The target is a bacterial TNase-like domain-containing protein.

Target sequence: MKKLITTLMISTLFFSACDRGAASPPPSNNSTDETITYRVIDVYDGDTIELDDGQTVRLVGINTPEMNYGGTPEPCAQEATDYTTAVSLYKDCYLVYNTSVGDSIDPYDRTLAFVHILPDSFCLNIEIVRAGWSEDWDYYPVRSDYEVLFEEAEAEAIAAGRGIWDPGENCD

Starting minibinder sequence: MEEDEFVRVVGGRRVELTVEEAVALADRLGPERFRRLARNQETYGFSAEQLRVVLEALRERREARQ

The two are predicted to dock like this:
Amino acid sequence: MKKLITTLMISTLFFSACDRGAASPPPSNNSTDETITYRVIDVYDGDTIELDDGQTVRLVGINTPEMNYGGTPEPCAQEATDYTTAVSLYKDCYLVYNTSVGDSIDPYDRTLAFVHILPDSFCLNIEIVRAGWSEDWDYYPVRSDYEVLFEEAEAEAIAAGRGIWDPGENCD
Amino acid sequence: MEEDEFVRVVGGRRVELTVEEAVALADRLGPERFRRLARNQETYGFSAEQLRVVLEALRERREARQ
Repeated sequence: MKKLITTLMISTLFFSACDRGAASPPPSNNSTDETITYRVIDVYDGDTIELDDGQTVRLVGINTPEMNYGGTPEPCAQEATDYTTAVSLYKDCYLVYNTSVGDSIDPYDRTLAFVHILPDSFCLNIEIVRAGWSEDWDYYPVRSDYEVLFEEAEAEAIAAGRGIWDPGENCD
Repeated sequence: MEEDEFVRVVGGRRVELTVEEAVALADRLGPERFRRLARNQETYGFSAEQLRVVLEALRERREARQ
């Protein structure tokens, strides 16, 4: 029996799993929302998308540089928008709501959610932070099961000098 | 993954994109924004050949709309 423990303790194989980004949050939702899927049909800016049922989703926990339609875009607003577009447009997804700590609809009739892109189930909100197009934006409380993952994604983006953390991008 | 599939890297993961999805992305961004995006090989993983295929297919699609 100890041979199984030693064989399973070949943590180098599971070390490879860590390299795959398996440490990303499990897709979790304490409601039936995981069984309902949507398709992303439009991206308005880095933190705002439209789904095939017509709802507008404002991505919880992030704040990408603003496009300021009708005005002057903030520096890097287009780059953040392009990232969200490239990663999410025309993909299937499911929503996880922040209902345990906040509202699921904002005053502008946008759905407040974490968006998980299928088939990988990665969290779009977190990956935008990891890519460096938003800080971990703490003006809204986020569910505790996401909190540390946002912090880790931001730390990674800072350490790698990505996006808004790259002086060469001139996002400030 | 078929030869006509495209791959992006998201958080160290490969994220697959069909040729149709890549062409739709290029049509949405426009060819110049798509070229700029594709130069980031670490994030988007598009080869020079894949870029050429997508942009050629986009040109054909736009001509068919006229």

None of these binders has been made or tested, so every structure and every effect on binding is a prediction.

The first step pairs two substitutions in the binder, R14K and R28Q, and the modelled interaction gets much weaker. Arg14 only grazes the target's Asp120. Arg28, on the binder's first helix, does far more: it forms a salt bridge with the target's Asp42, hydrogen-bonds to the backbone of Val43 and lies against Leu89. The variant has no reliable placement on the target. Glutamine is shorter and uncharged, which makes position 28 the likelier cause, though the two changes come together.

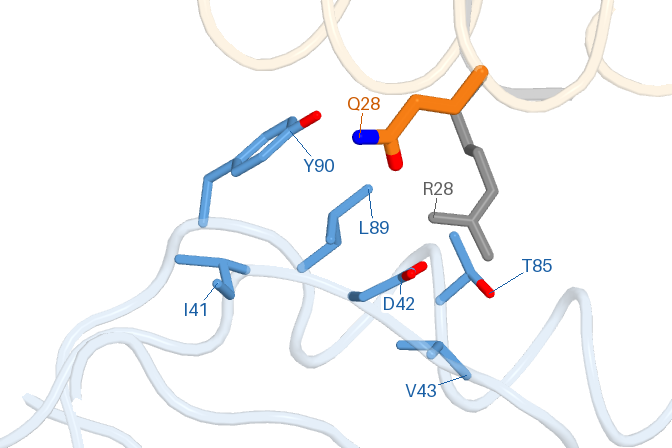
R28Q laid onto the earlier pose near the target's Asp42, Val43 and Leu89, with the old side chain gray, the new one orange and target residues blue. Dashes in these pictures mark polar contacts in a single prediction; the description keeps to bonds found in a majority of the models.

Next come L25V and R33W, which weaken the modelled interaction. In the starting design, Leu25 on the first helix rests against the target's Thr85 and Ala86, while Arg33 on the second helix touches Gln78 and pairs with Asp82. Valine has less reach, and tryptophan cannot make a salt bridge. Either loss could explain why the model no longer settles on a pose.

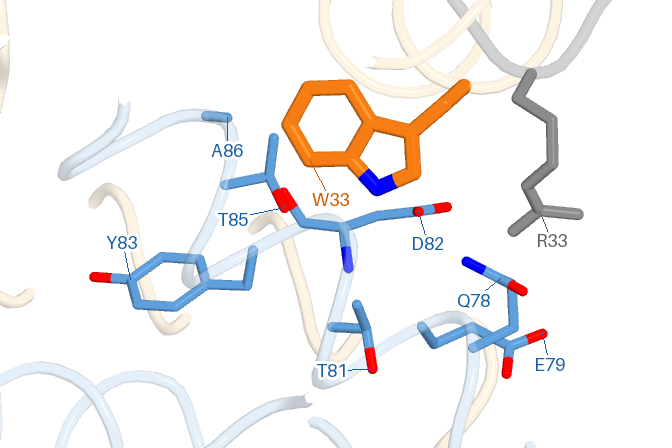
R33W laid onto the earlier pose, with the target's Gln78 and Asp82.

With E16F, the modelled interaction stays about the same. Glu16, on the binder's second strand, hydrogen-bonds to the target's Lys91 through its backbone, and phenylalanine keeps that bond, since it needs no particular side chain. The binder shifts and its Val10 picks up the target's Tyr83, to no net benefit. The starting design remains the best design so far.

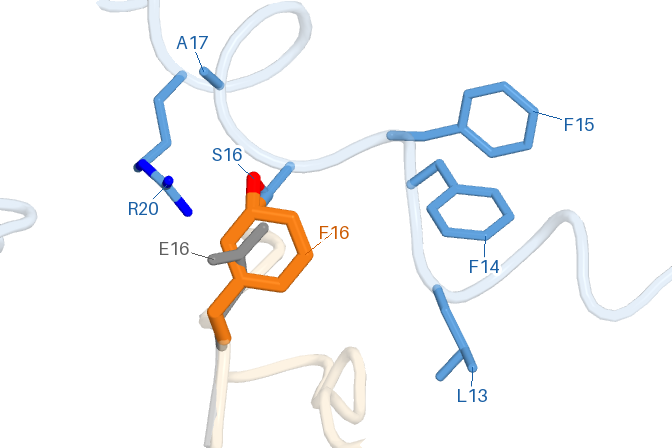
E16F, with the old binder laid onto the new pose and the target's Leu13, Phe14, Phe15 and Arg20 drawn.

V15F, one position earlier on that strand, gives a weaker modelled interaction. Val15 just brushes the target's Lys91, Asp120 and Phe122. A larger side chain could in principle fill out those contacts, but the variant finds no dependable pose, so the ring may be hard to accommodate as this design sits.

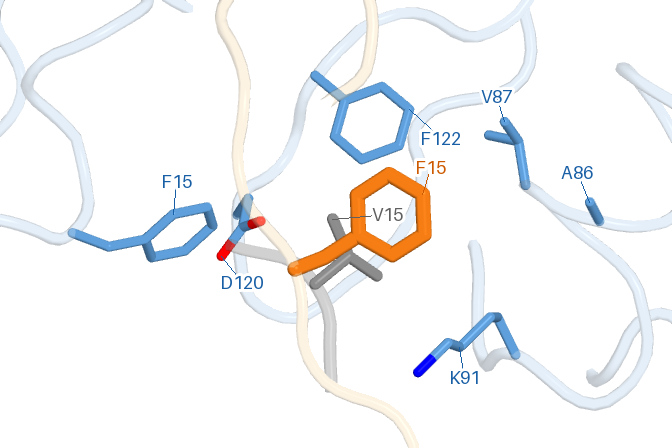
V15F with the target's Lys91, Asp120 and Phe122.

The following step combines R13Y and R33K, and the modelled interaction weakens. Arg13, on the second strand, forms a salt bridge with the target's Glu127, although it also sits near the like-charged Arg130. Tyrosine removes both the attraction and the repulsion. At position 33, lysine keeps the charge that suits the target's Asp82 but lacks arginine's broad hydrogen-bonding head. The variant's placement is uncertain, and the two effects cannot be separated.

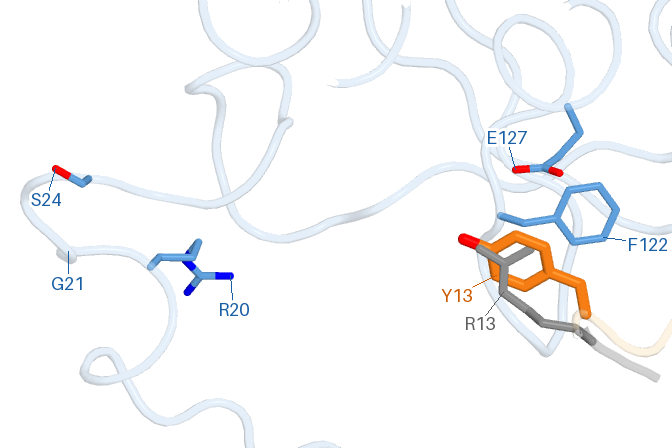
R13Y with the target's Phe122 and Glu127.

T43S and L51R together also make the modelled interaction weaker. The binder's Thr43, in a loop, leans on the target's Tyr83, and serine has one methyl group fewer to offer that ring. Leu51, on the third helix, has no steady contact with the target, so a charge there would probably act indirectly, perhaps through the binder's fold. No clear pose emerges to tell us which matters.

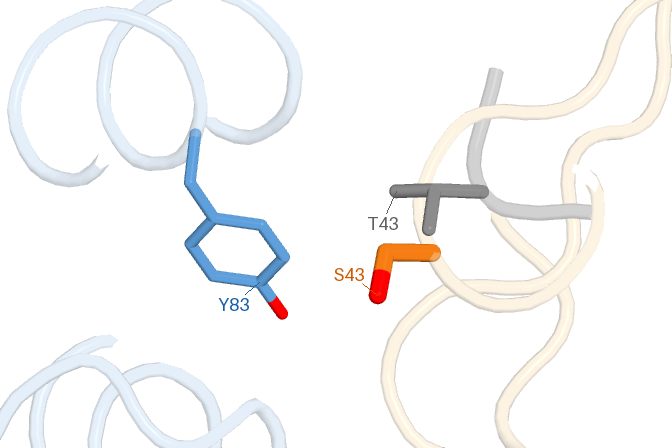
T43S with the target's Tyr83.

Now take L29N on its own: the modelled interaction becomes far weaker. Leu29, on the first helix, lies against the target's Thr85, and with asparagine the binder cannot be placed with any assurance. Asparagine is polar and a poorer helix former, so it may spoil both the nonpolar contact and the helix that presents it.

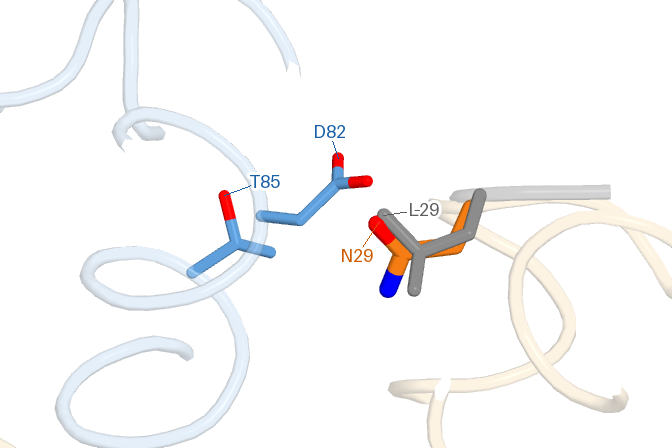
L29N laid onto the earlier pose, with the target's Asp82 and Thr85.

R28V changes the binder's Arg28 alone, and the result is a weaker modelled interaction. Valine might still offer some nonpolar surface to the target's Leu89, but it can supply neither the salt bridge to Asp42 nor a side-chain hydrogen bond to Val43. The pose becomes uncertain, which suggests that those polar contacts help hold it.

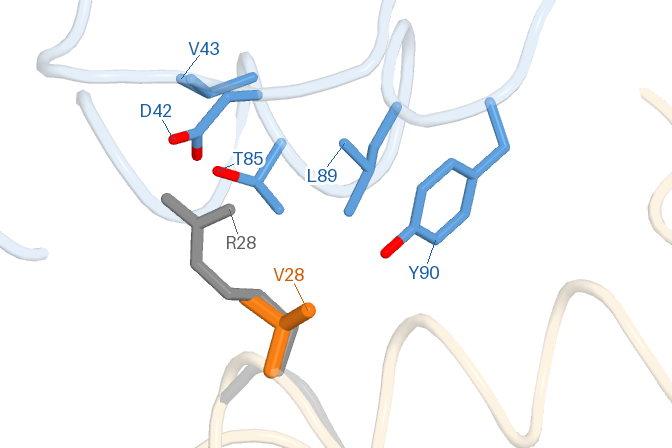
R28V laid onto the earlier pose, with the target's Asp42, Val43 and Leu89.

Histidine at the same position, R28H, weakens the modelled interaction too, and again leaves no well-defined complex. It can donate a hydrogen bond, but it is short and mostly neutral. Glutamine, valine and histidine all lack arginine's combination of length and positive charge, which appears to be what the target's Asp42 and Val43 call for.

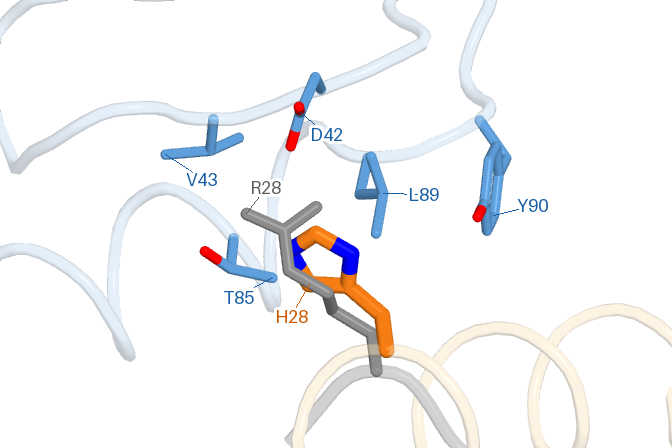
R28H with the target's Asp42, Val43 and Leu89.

The next substitution is E16D, and the modelled interaction gets weaker. Glu16's link to the target's Lys91 runs through its backbone, and phenylalanine was tolerated here, so the contacts do not explain why the pose is lost. One possibility is that aspartate, which suits strands less well than either, unsettles that backbone. The best design so far is still the starting one.

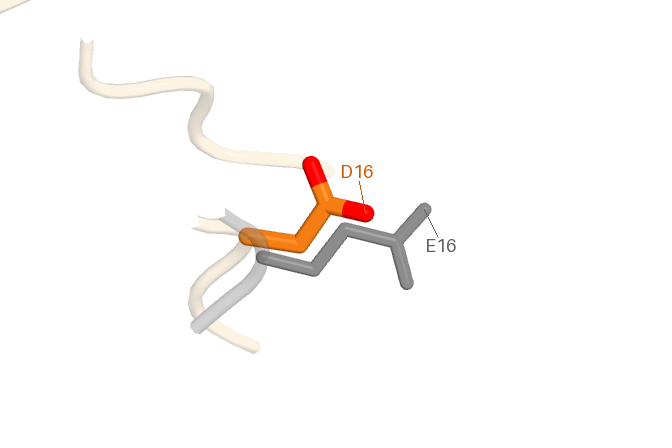
E16D, with no target residue close enough to be drawn.

With E21L, the modelled interaction becomes much stronger. Glu21, on the first helix, formed a salt bridge with the target's Lys91; leucine gives that up and nestles against Tyr90. The binder shifts, so that its Val15 meets the target's Asp120, its Leu25 trades Thr85 for Leu89, and its Leu29 reaches Asp82. An exposed salt bridge often contributes little, because water serves both charges well, and covering an aromatic ring while reseating the helix is plausibly worth more. This is now the best design so far, and we build on it.

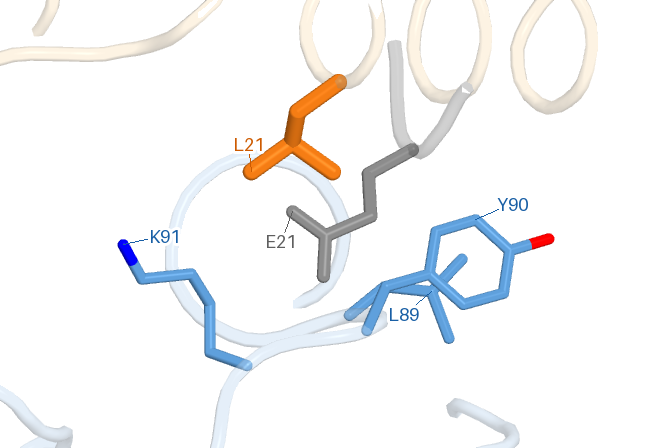
E21L with the target's Leu89, Tyr90 and Lys91.

Adding R14E and V15F to that design strengthens the modelled interaction further. Position 14 has no steady target contact before or after. Val15 touched the target's Asp120, and Phe15 reaches both Asp120 and Phe122. As the pose adjusts, the binder's Arg8 gains a salt bridge with Asp120, while its Tyr44 loses a hydrogen bond to the backbone of the target's Ala86.

Recall that V15F alone was unfavorable in the starting design. The reseating that came with Leu21 may have made room for the ring, or Glu14 may help indirectly; this step cannot distinguish the two. Both substitutions join E21L in the best design so far.

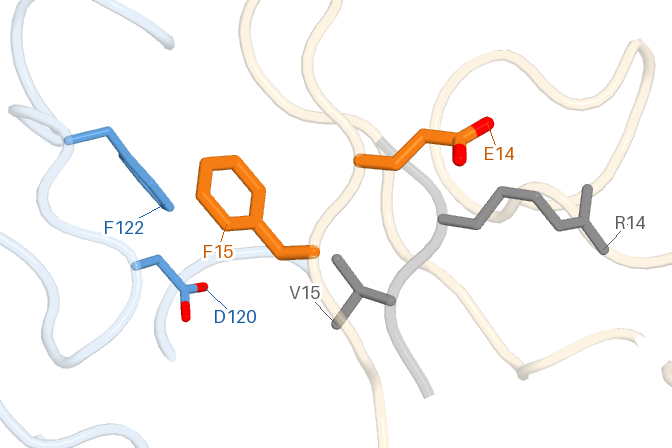
V15F and R14E with the target's Asp120 and Phe122.

We turn to E5R with Y44D, which leaves the modelled interaction far weaker. Both lie in binder loops. Glu5 makes no lasting contact, whereas Tyr44 covers the target's Ala86. Aspartate would put a small charged group against that nonpolar spot, a plausible reason for the lack of a settled pose, though the charge reversal at position 5 may contribute.

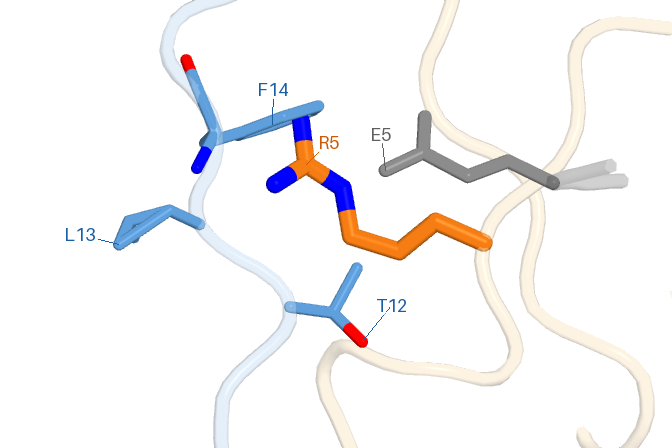
E5R laid onto the earlier pose, with the target's Thr12, Leu13 and Phe14.

Under V10Y and L25H, the modelled interaction weakens sharply. Val10, on the first strand, fits among the target's Val87, Phe122 and Glu127, and Leu25 sits against Leu89. Tyrosine may be too large for the first site and histidine too polar for the second. With no trustworthy pose for the variant, both remain suspects.

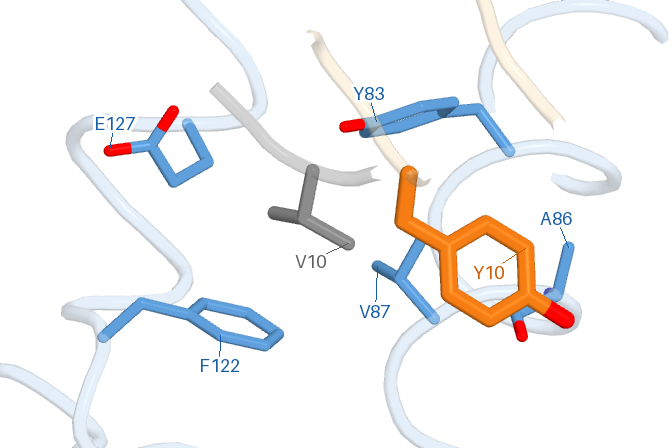
V10Y laid onto the earlier pose, with the target's Val87, Phe122 and Glu127.

E5R returns, this time with R8F, and the modelled interaction is much weaker. Position 5 stays clear of the target. Arg8, on the first strand, hydrogen-bonded to the backbone of the target's Ala86, touched Val87 and paired with Asp120, despite the like charge of Lys91 nearby. Phe8 merely skims Ala86.

In the shifted pose, the binder's Val10 loses Phe122 and Glu127 and its Phe15 loses Asp120, against one new hydrogen bond from Arg33 to the target's Gln78. This points to Arg8 as an anchor for the strands, although E5R is never tried alone.

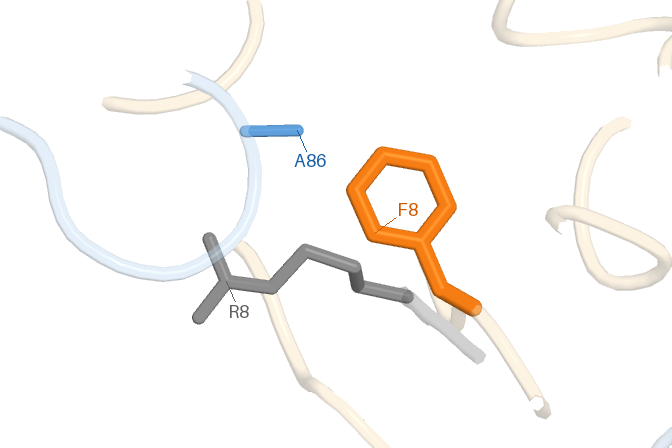
R8F with the target's Ala86, the old binder laid onto the new pose.

A24E and Q41L come next, and they greatly weaken the modelled interaction. Ala24, on the first helix, sits against the target's Tyr90 alongside the binder's Leu21. Glutamate would bring bulk and charge into that close nonpolar contact, which may be why no convincing pose results. Gln41, in a loop, has no regular target contact, but an indirect effect of leucine there is possible.

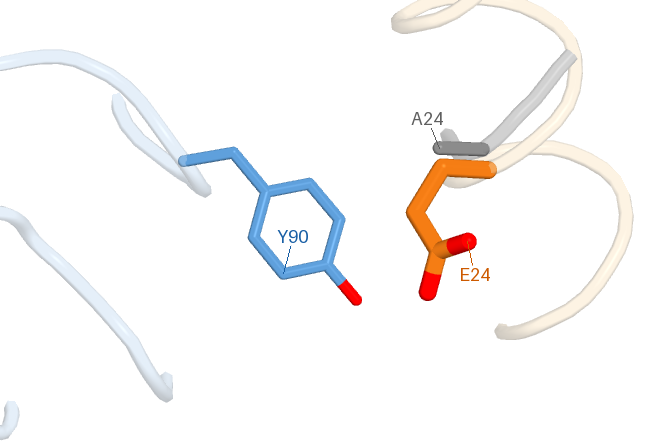
A24E laid onto the earlier pose, with the target's Tyr90.

The single substitution L25F makes the modelled interaction far weaker. Leu25 contacted the target's Leu89; phenylalanine lies over Thr85 and Ala86 instead, and the binder moves. Its Val10 gains Tyr83 and its Arg13 pairs with Glu127, but its Arg8 loses both the Ala86 hydrogen bond and the Asp120 salt bridge. Arg8 also moves away from Lys91, evidently without making up the difference. Being nonpolar seems insufficient at position 25: the size has to fit as well.

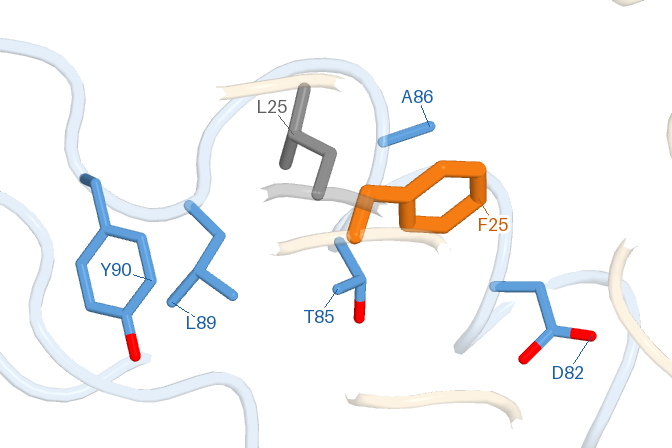
L25F with the target's Thr85, Ala86 and Leu89.

With L21W and T43I, the modelled interaction again becomes much weaker. Tryptophan leaves the target's Tyr90, where Leu21 sat, for Ala86 and Lys91. Ile43 keeps threonine's contact with the target's Tyr83 and adds Trp133, and the binder's Tyr44 also reaches Tyr83. But the shift takes the binder's Arg8 away from Asp120 and Lys91, and its Val10 away from Phe122. The new contacts apparently do not repay those losses, though neither substitution can be blamed alone.

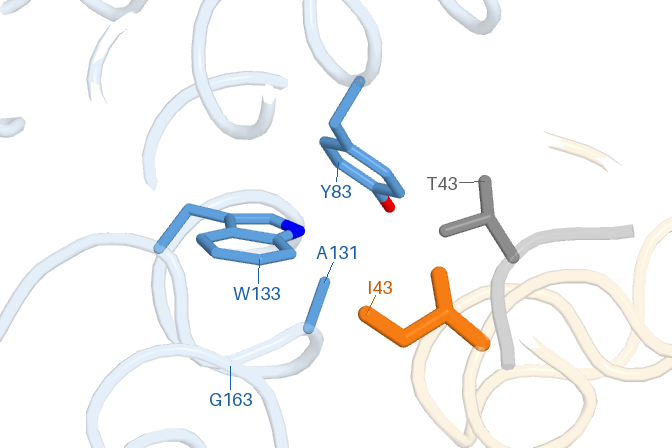
T43I with the target's Tyr83 and Trp133, the old binder laid onto the new pose.

The best design overall therefore carries R14E, V15F and E21L. Its modelled interaction is much stronger than that of the starting design, and its interface is predicted with confidence.

Final sequence: MEEDEFVRVVGGREFELTVELAVALADRLGPERFRRLARNQETYGFSAEQLRVVLEALRERREARQ

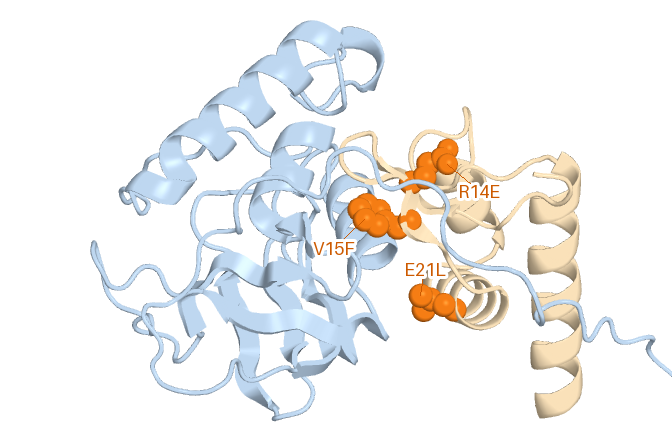
The final complex, with the target pale blue, the binder pale orange and the side chains that differ from the start shown as orange spheres.

So what does this target want? The predictions favor a closely fitted nonpolar face along the binder's first helix: Leu21 and a small Ala24 against the target's Tyr90, Leu25 against Leu89, and Leu29 against Thr85 and Asp82. The second helix and nearby loop extend that face, with Leu37 and Tyr44 at the target's Ala86 and Thr43 at Tyr83. On the strands, the predictions favor a compact Val10 and, in the company of Leu21 and Glu14, an aromatic Phe15, both reaching the target's Phe122, while the backbone of the binder's Gly11 hydrogen-bonds to Glu127.

Around these contacts, the predictions favor long, positively charged side chains facing the target's aspartates: Arg28 for Asp42, Arg8 for Asp120 and Arg33 for Asp82. The first two also bond to the target's backbone, and the case is clearest for Arg28, which was replaced on its own.

The changes to avoid, by these predictions, are shortening or neutralizing those arginines, putting polar groups into the nonpolar face, and adding bulk that displaces the binder. The evidence is most direct for Arg28, Leu29 and Leu25, and elsewhere it rests mostly on paired substitutions. A new contact appears worthwhile only when the binder can make it while keeping Arg8 and the strands seated on the target.